# Designing a minibinder for a streptococcal YokE-like PH domain

One lysine stands out on the YokE-like PH domain-containing protein of Streptococcus merionis. It lies on a strand that pairs with the fourth strand of our 73-residue binder, offering its backbone for hydrogen bonds and its charge to the binder's aspartates. Every structure and outcome here is computed, and none is measured.

Target: MAIFGNDASNKIDISPLFETHLTEQTFTLENGTKIFYLSKSLLRIQTLNRHGQVKHEEIIVLKQLNAYAITKNILYFKLANGSDSLMLGSEMLNFAPEDIPTIARLRQALDKALSDL

Starting binder: SLSLEEIYRLLDSGEAVLVSKKGDTSYYERRDGDVVAILVVTKNGDSIPSIDLIIFDEDDDPEEVEKTLKKLQ

Mutations are always in the binder. Each mutant is built on and compared with the template, the best design so far.

## Asp60 to Glu, Leu72 to Val

Asp60, in a loop, forms a salt bridge with target Lys55, and Leu72, in the second helix, packs against target Leu86. What if we lengthen one and shorten the other?

Result: The mutant underperforms badly in silico, with no reliable binding geometry. Glutamate keeps the charge but may misplace it, while valine may fall short of its partner.

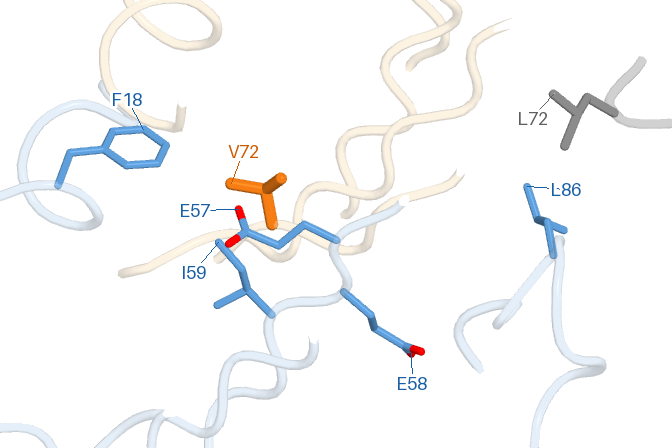
Leu72 to Val, overlaid on the template's pose near target Leu86, with the old side chain gray, the new one orange and target residues blue. Only one of the repeated predictions is pictured each time, with dashes for its possible hydrogen bonds; only those that persist from model to model count as bonds in the text.

## Tyr8 to Glu, Tyr28 to Phe

Tyr8, in the first helix, touches target Phe18 and Glu57, hydrogen-bonding to the latter. Tyr28, in the second strand, packs on target Phe4 and bonds to its backbone. How do glutamate and phenylalanine compare?

Result: They come out far behind in the prediction, and the pose is uncertain. Both hydroxyls are gone, and Glu8 would probably face a like charge.

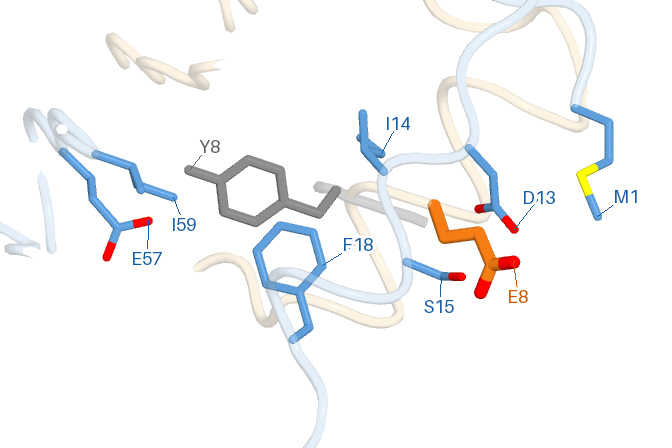
Tyr8 to Glu, overlaid on the template's pose near target Phe18 and Glu57.

## Leu39 to Ile, Lys43 to Arg

In the third strand, Leu39 rests against target Phe4 and Lys43 against target Ile12. What do two conservative swaps do?

Result: This pair underperforms in silico and yields no trustworthy complex. Isoleucine's different branching could disturb packing, but we cannot separate the two effects.

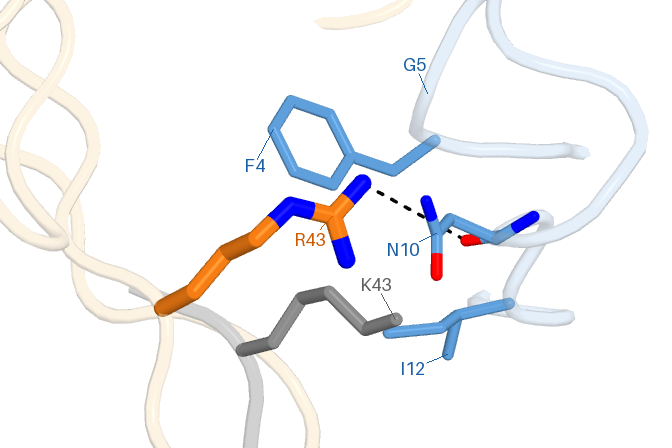
Lys43 to Arg, with target Phe4, Asn10 and Ile12.

## Asp12 to Gln, Lys43 to Arg

Asp12, in the first helix, touches target Ile3 and Ile14 and sits close to the similarly charged target Asp13. What if it becomes glutamine while Lys43, against target Ile12, again becomes arginine?

Result: The mutant comes out far ahead in the prediction and becomes the template. Gln12 packs against target Ile14 and Ser15 and hydrogen-bonds to the latter's backbone. Arg43 bonds to the backbone of target Lys11, and binder Ser50 to that of target Val61. Relief of charge repulsion plausibly helps, though neither mutation is tested alone.

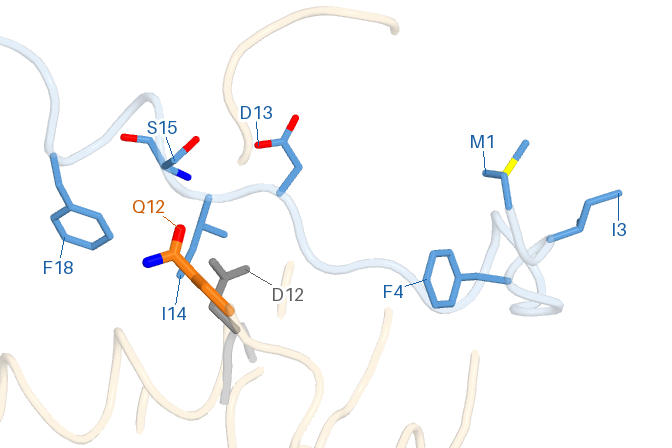
Asp12 to Gln, with target Asp13, Ile14 and Ser15.

## Ala16 to Phe, Leu18 to Glu

Ala16, in a loop, has no consistent target partner, and Leu18, in the first strand, only grazes target Asn10. How do a ring and a charge fare here?

Result: In silico the mutant underperforms heavily, without a dependable pose. Such sparse contacts do not explain the loss; the binder's own fold may suffer.

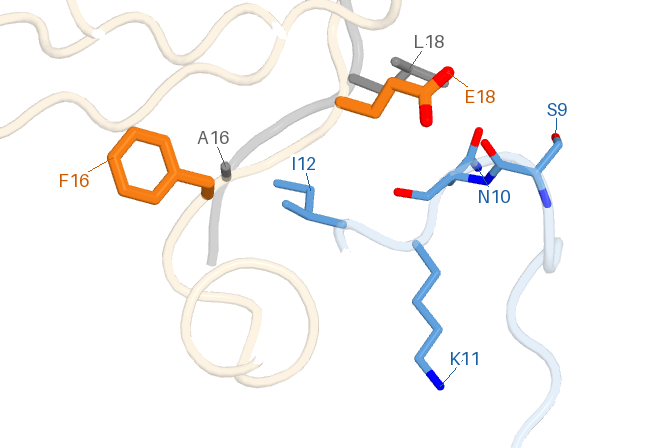
Ala16 to Phe and Leu18 to Glu, overlaid on the template's pose near target Asn10.

## Tyr28 to Phe, Ile55 to Val

Tyr28 now lies against target Asn10. Ile55, in the fourth strand, packs against target Lys55 and pairs with its backbone. What follows from trimming both?

Result: The prediction puts this mutant far behind. Phe28 touches target Ile12 instead, while Val55 keeps the old contacts. Binder Ser50 loses its bond to target Val61, and binder Asp52 its packing on target His56. The missing hydroxyl is a suspect, since the contacts at position 55 survive.

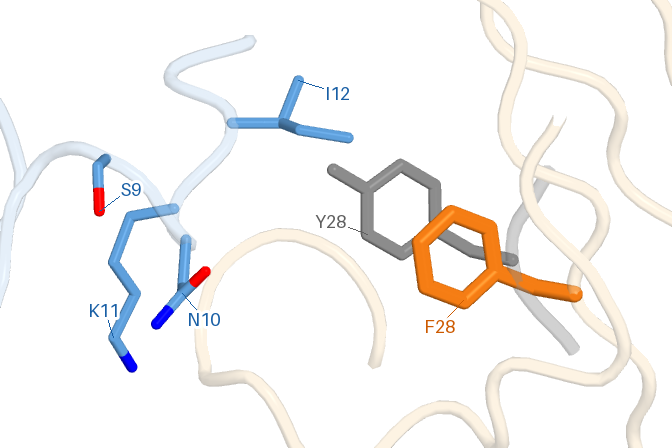
Tyr28 to Phe, with target Asn10 and Ile12.

## Tyr28 to Gln, Leu39 to Gln

Tyr28 meets target Asn10, and Leu39 just brushes target Ile14. What does glutamine do at both positions?

Result: It underperforms by a wide margin in silico, and no convincing complex emerges. Two flexible polar side chains may weaken the packing of the binder's sheet.

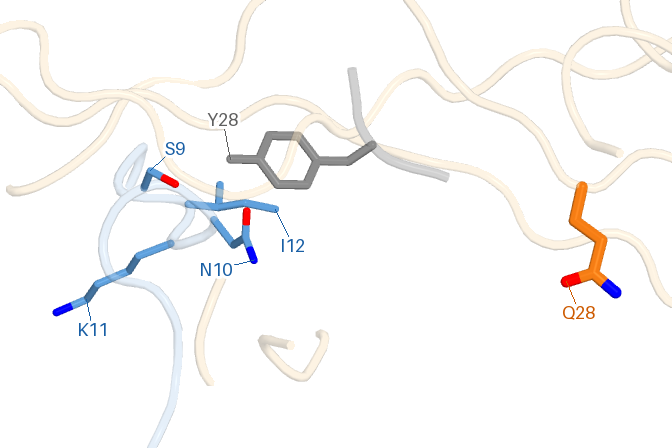
Tyr28 to Gln, overlaid on the template's pose near target Asn10 and Ile12.

## Leu11 to Ile, Ile54 to Ser

Leu11, in the first helix, makes no lasting target contact. Ile54, in the fourth strand, packs against target His56 and Leu88. Where do isoleucine and serine leave us?

Result: The mutant comes out behind in the prediction. Ile11 still has no regular partner, and Ser54 only skims target Lys55 and His56. Serine is probably too small and polar to cover target Leu88.

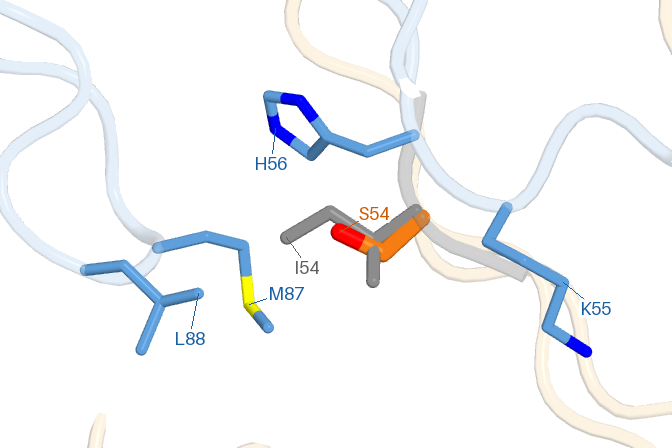
Ile54 to Ser, with target His56 and Leu88.

## Gln12 to Lys, Arg43 to Phe

Gln12 packs against target Ile14 and Ser15 and bonds to the latter's backbone, while Arg43 bonds to the backbone of target Lys11. How do lysine and phenylalanine perform there?

Result: Together they underperform severely in silico. Lys12 makes only glancing contact with target Phe4, Ser15 and Phe18, as does Phe43 with target Ile12. Losing both hydrogen bonds without gaining firm packing is the likely cost.

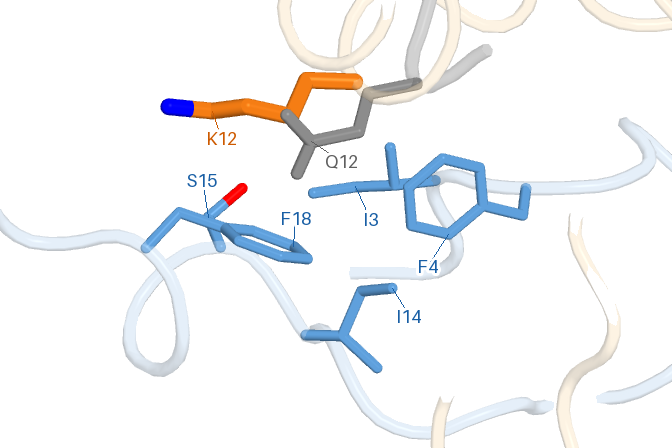
Gln12 to Lys, with target Ile14, Ser15 and Phe18.

## Tyr8 to Glu, Asp60 to Asn

Tyr8 sits against target Phe18 and bonds to target Glu57, while Asp60 pairs with target Lys55. What if a negative charge is added at the first position and removed from the second?

Result: This combination lands far behind in the prediction, its placement unresolved. Glu8 may repel target Glu57, and neutral asparagine cannot form a salt bridge.

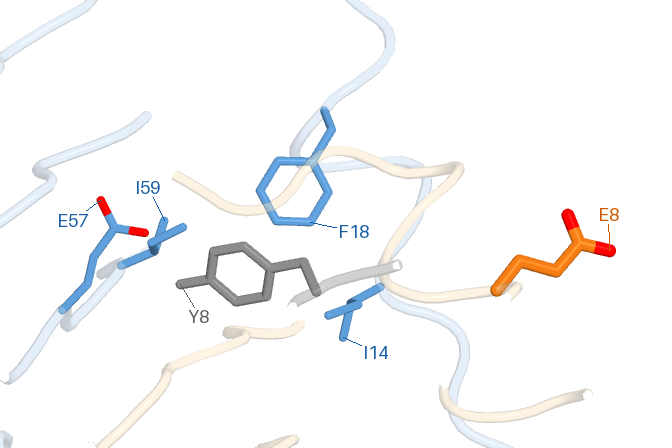
Tyr8 to Glu, overlaid on the template's pose near target Phe18 and Glu57.

## Tyr28 to Met, Ile55 to Leu

Tyr28 touches target Asn10, and Ile55 pairs with target Lys55. How do methionine and leucine serve in these strands?

Result: The mutant greatly underperforms in silico and finds no clear pose. Methionine lacks tyrosine's ring and hydroxyl, and leucine favors strands less than isoleucine does. Either could matter.

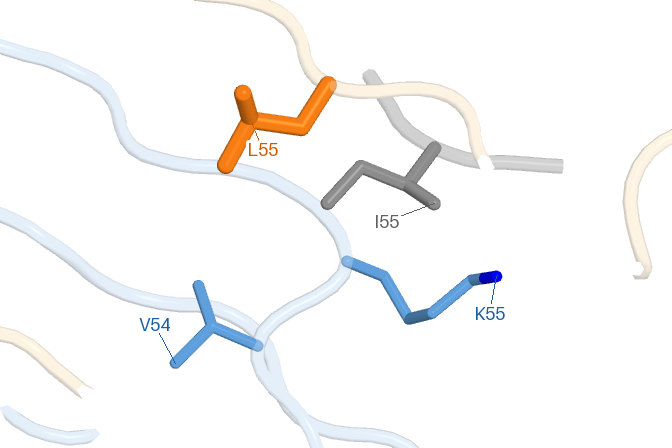
Ile55 to Leu, with target Val54 and Lys55.

## Asp60 to Tyr, Lys71 to Gly

Asp60 makes its salt bridge to target Lys55, while Lys71, in the second helix, has no stable target contact. What happens with tyrosine and glycine?

Result: Their predicted showing is far behind the template's, with no credible docked arrangement. Tyrosine gives up the charge pairing, and glycine may loosen the helix.

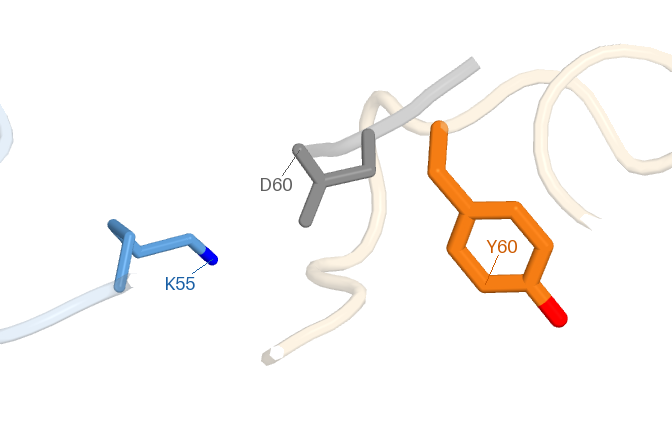
Asp60 to Tyr, overlaid on the template's pose beside target Lys55.

## Asp52 to His, Leu53 to Gln

In the fourth strand, Asp52 hydrogen-bonds to target His56 and the backbones of target Leu86 and Met87, but lies near the negative charge of target Glu58. Leu53 pairs with the backbone of target Glu57. What do histidine and glutamine bring?

Result: The mutant underperforms sharply in silico. His52 keeps the bond to target His56 but loses those to the loop, and Gln53 adds one to target Glu57. The pose shifts: binder Tyr8 lets go of target Glu57, and binder Leu4 moves from target Val54 to Leu17 and Phe18. Gln53 may be competing with Tyr8, and removing a like charge apparently does not compensate.

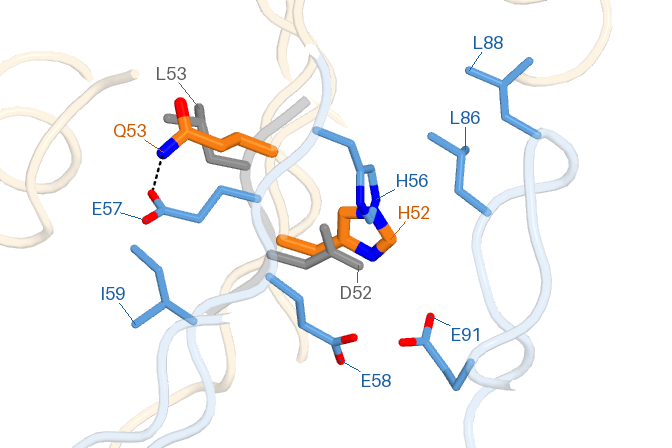
Asp52 to His and Leu53 to Gln, with target His56, Glu57, Glu58 and Leu86.

## Leu4 to Phe, Tyr8 to Phe

In the first helix, Leu4 touches target Val54, and Tyr8 meets target Phe18 and bonds to target Glu57. What does phenylalanine do in both places?

Result: The pair comes out far behind in the prediction, which settles on no firm pose. Position 8 keeps a ring but loses its hydrogen-bonding group, and added bulk at position 4 may crowd the interface.

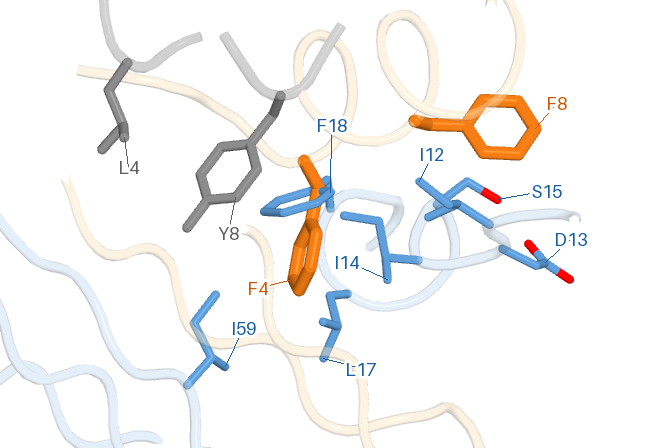
Leu4 to Phe and Tyr8 to Phe, overlaid on the template's pose near target Leu17 and Phe18.

## Asn44 to Asp, Ile55 to Val

Asn44, in the third strand, touches target Gln64, and Ile55 pairs with target Lys55. What if we add a charge at one and trim the other?

Result: The mutant outperforms the template in silico and replaces it. Both positions keep their contacts, and binder Gln12 stops packing on target Ser15, so the contacts do not explain the gain. Val55 is evidently tolerated here, which strengthens the suspicion that Phe28 caused the trouble when paired with it.

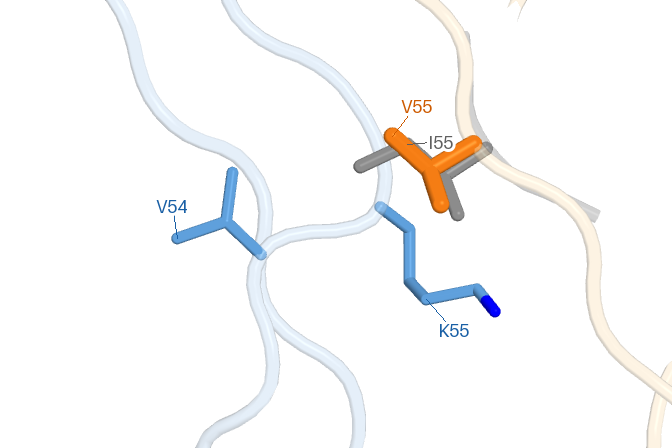
Ile55 to Val, with target Val54 and Lys55.

## Pro49 to Ala, Val55 to Ile

Pro49, in the fourth strand, lightly touches target Asp13, Ile14, Leu17, Val61 and Gln64. Val55 pairs with target Lys55. What comes of alanine at the first and a return to isoleucine at the second?

Result: The mutant comes out ahead in the prediction and is the new template. Ala49 pairs with the backbone of target Val61 and packs against target Gln64, while Ile55 keeps its backbone bonds. Binder Asp44 gains contact with target Asn81, and Ser50 with target Ile60. Binder Ile48 trades target Pro16 and a bond to target Gln64 for target Ile14. Unlike proline, alanine has a backbone NH, which probably lets the strand pairing extend, though the mutation is not isolated.

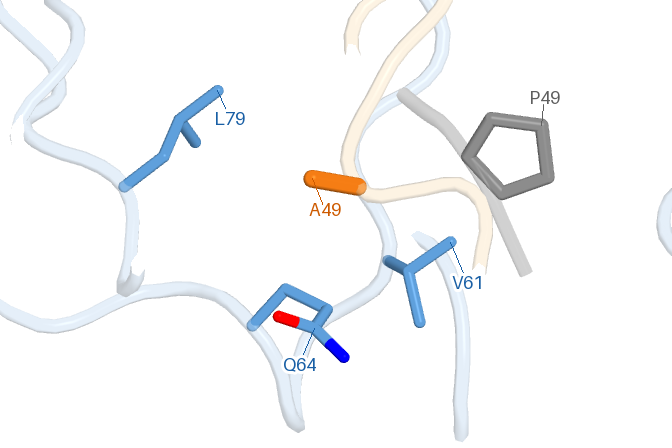
Pro49 to Ala, with the old binder overlaid on the new pose beside target Val61, Gln64 and Leu79.

## The final design

This template is the best overall, far ahead of the start in the prediction and with a confidently modelled interface. It carries Asp12 to Gln, Lys43 to Arg, Asn44 to Asp and Pro49 to Ala.

Final binder: SLSLEEIYRLLQSGEAVLVSKKGDTSYYERRDGDVVAILVVTRDGDSIASIDLIIFDEDDDPEEVEKTLKKLQ

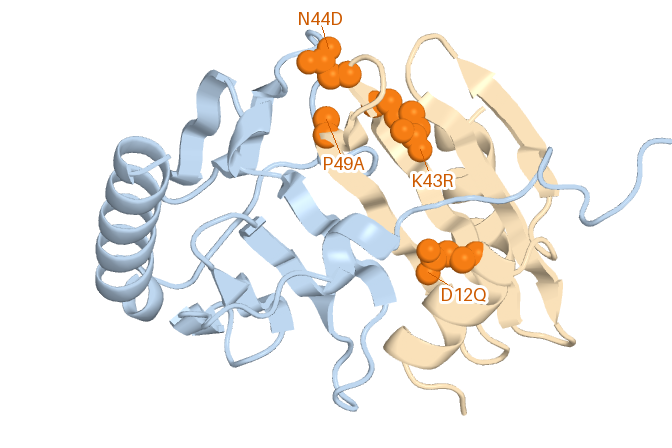
The whole final complex, with the target pale blue, the binder pale orange and side chains that differ from the start as orange spheres.

## What does this target want?

The predictions favor a strand that pairs with the target from Lys55 to Val61, through binder positions 49, 51, 53 and 55. Along it they favor alanine over proline at 49, hydrophobic side chains at 48 and 51 for target Ile14 and Leu17, and isoleucine at 54 for target His56 and Leu88. Isoleucine and valine both serve at 55. Asp52 bonds to target His56, while Asp57 and Asp60 meet the charge of target Lys55.

On the binder's first helix, they favor Tyr8, with a ring for target Phe18 and a hydroxyl for target Glu57, and neutral Gln12 for the target backbone at Ile14 and Ser15. Binder Tyr28 and Leu39 cover target Ile12, and Arg43 and Asp44 meet target Asn81.

Because mutations come in pairs, single-position lessons remain inferences. The predictions disfavor replacing the binder's Tyr8, Tyr28 or Asp60, even conservatively, putting a charge at 12, shrinking 54 to serine, or setting a polar rival to Tyr8 at 53.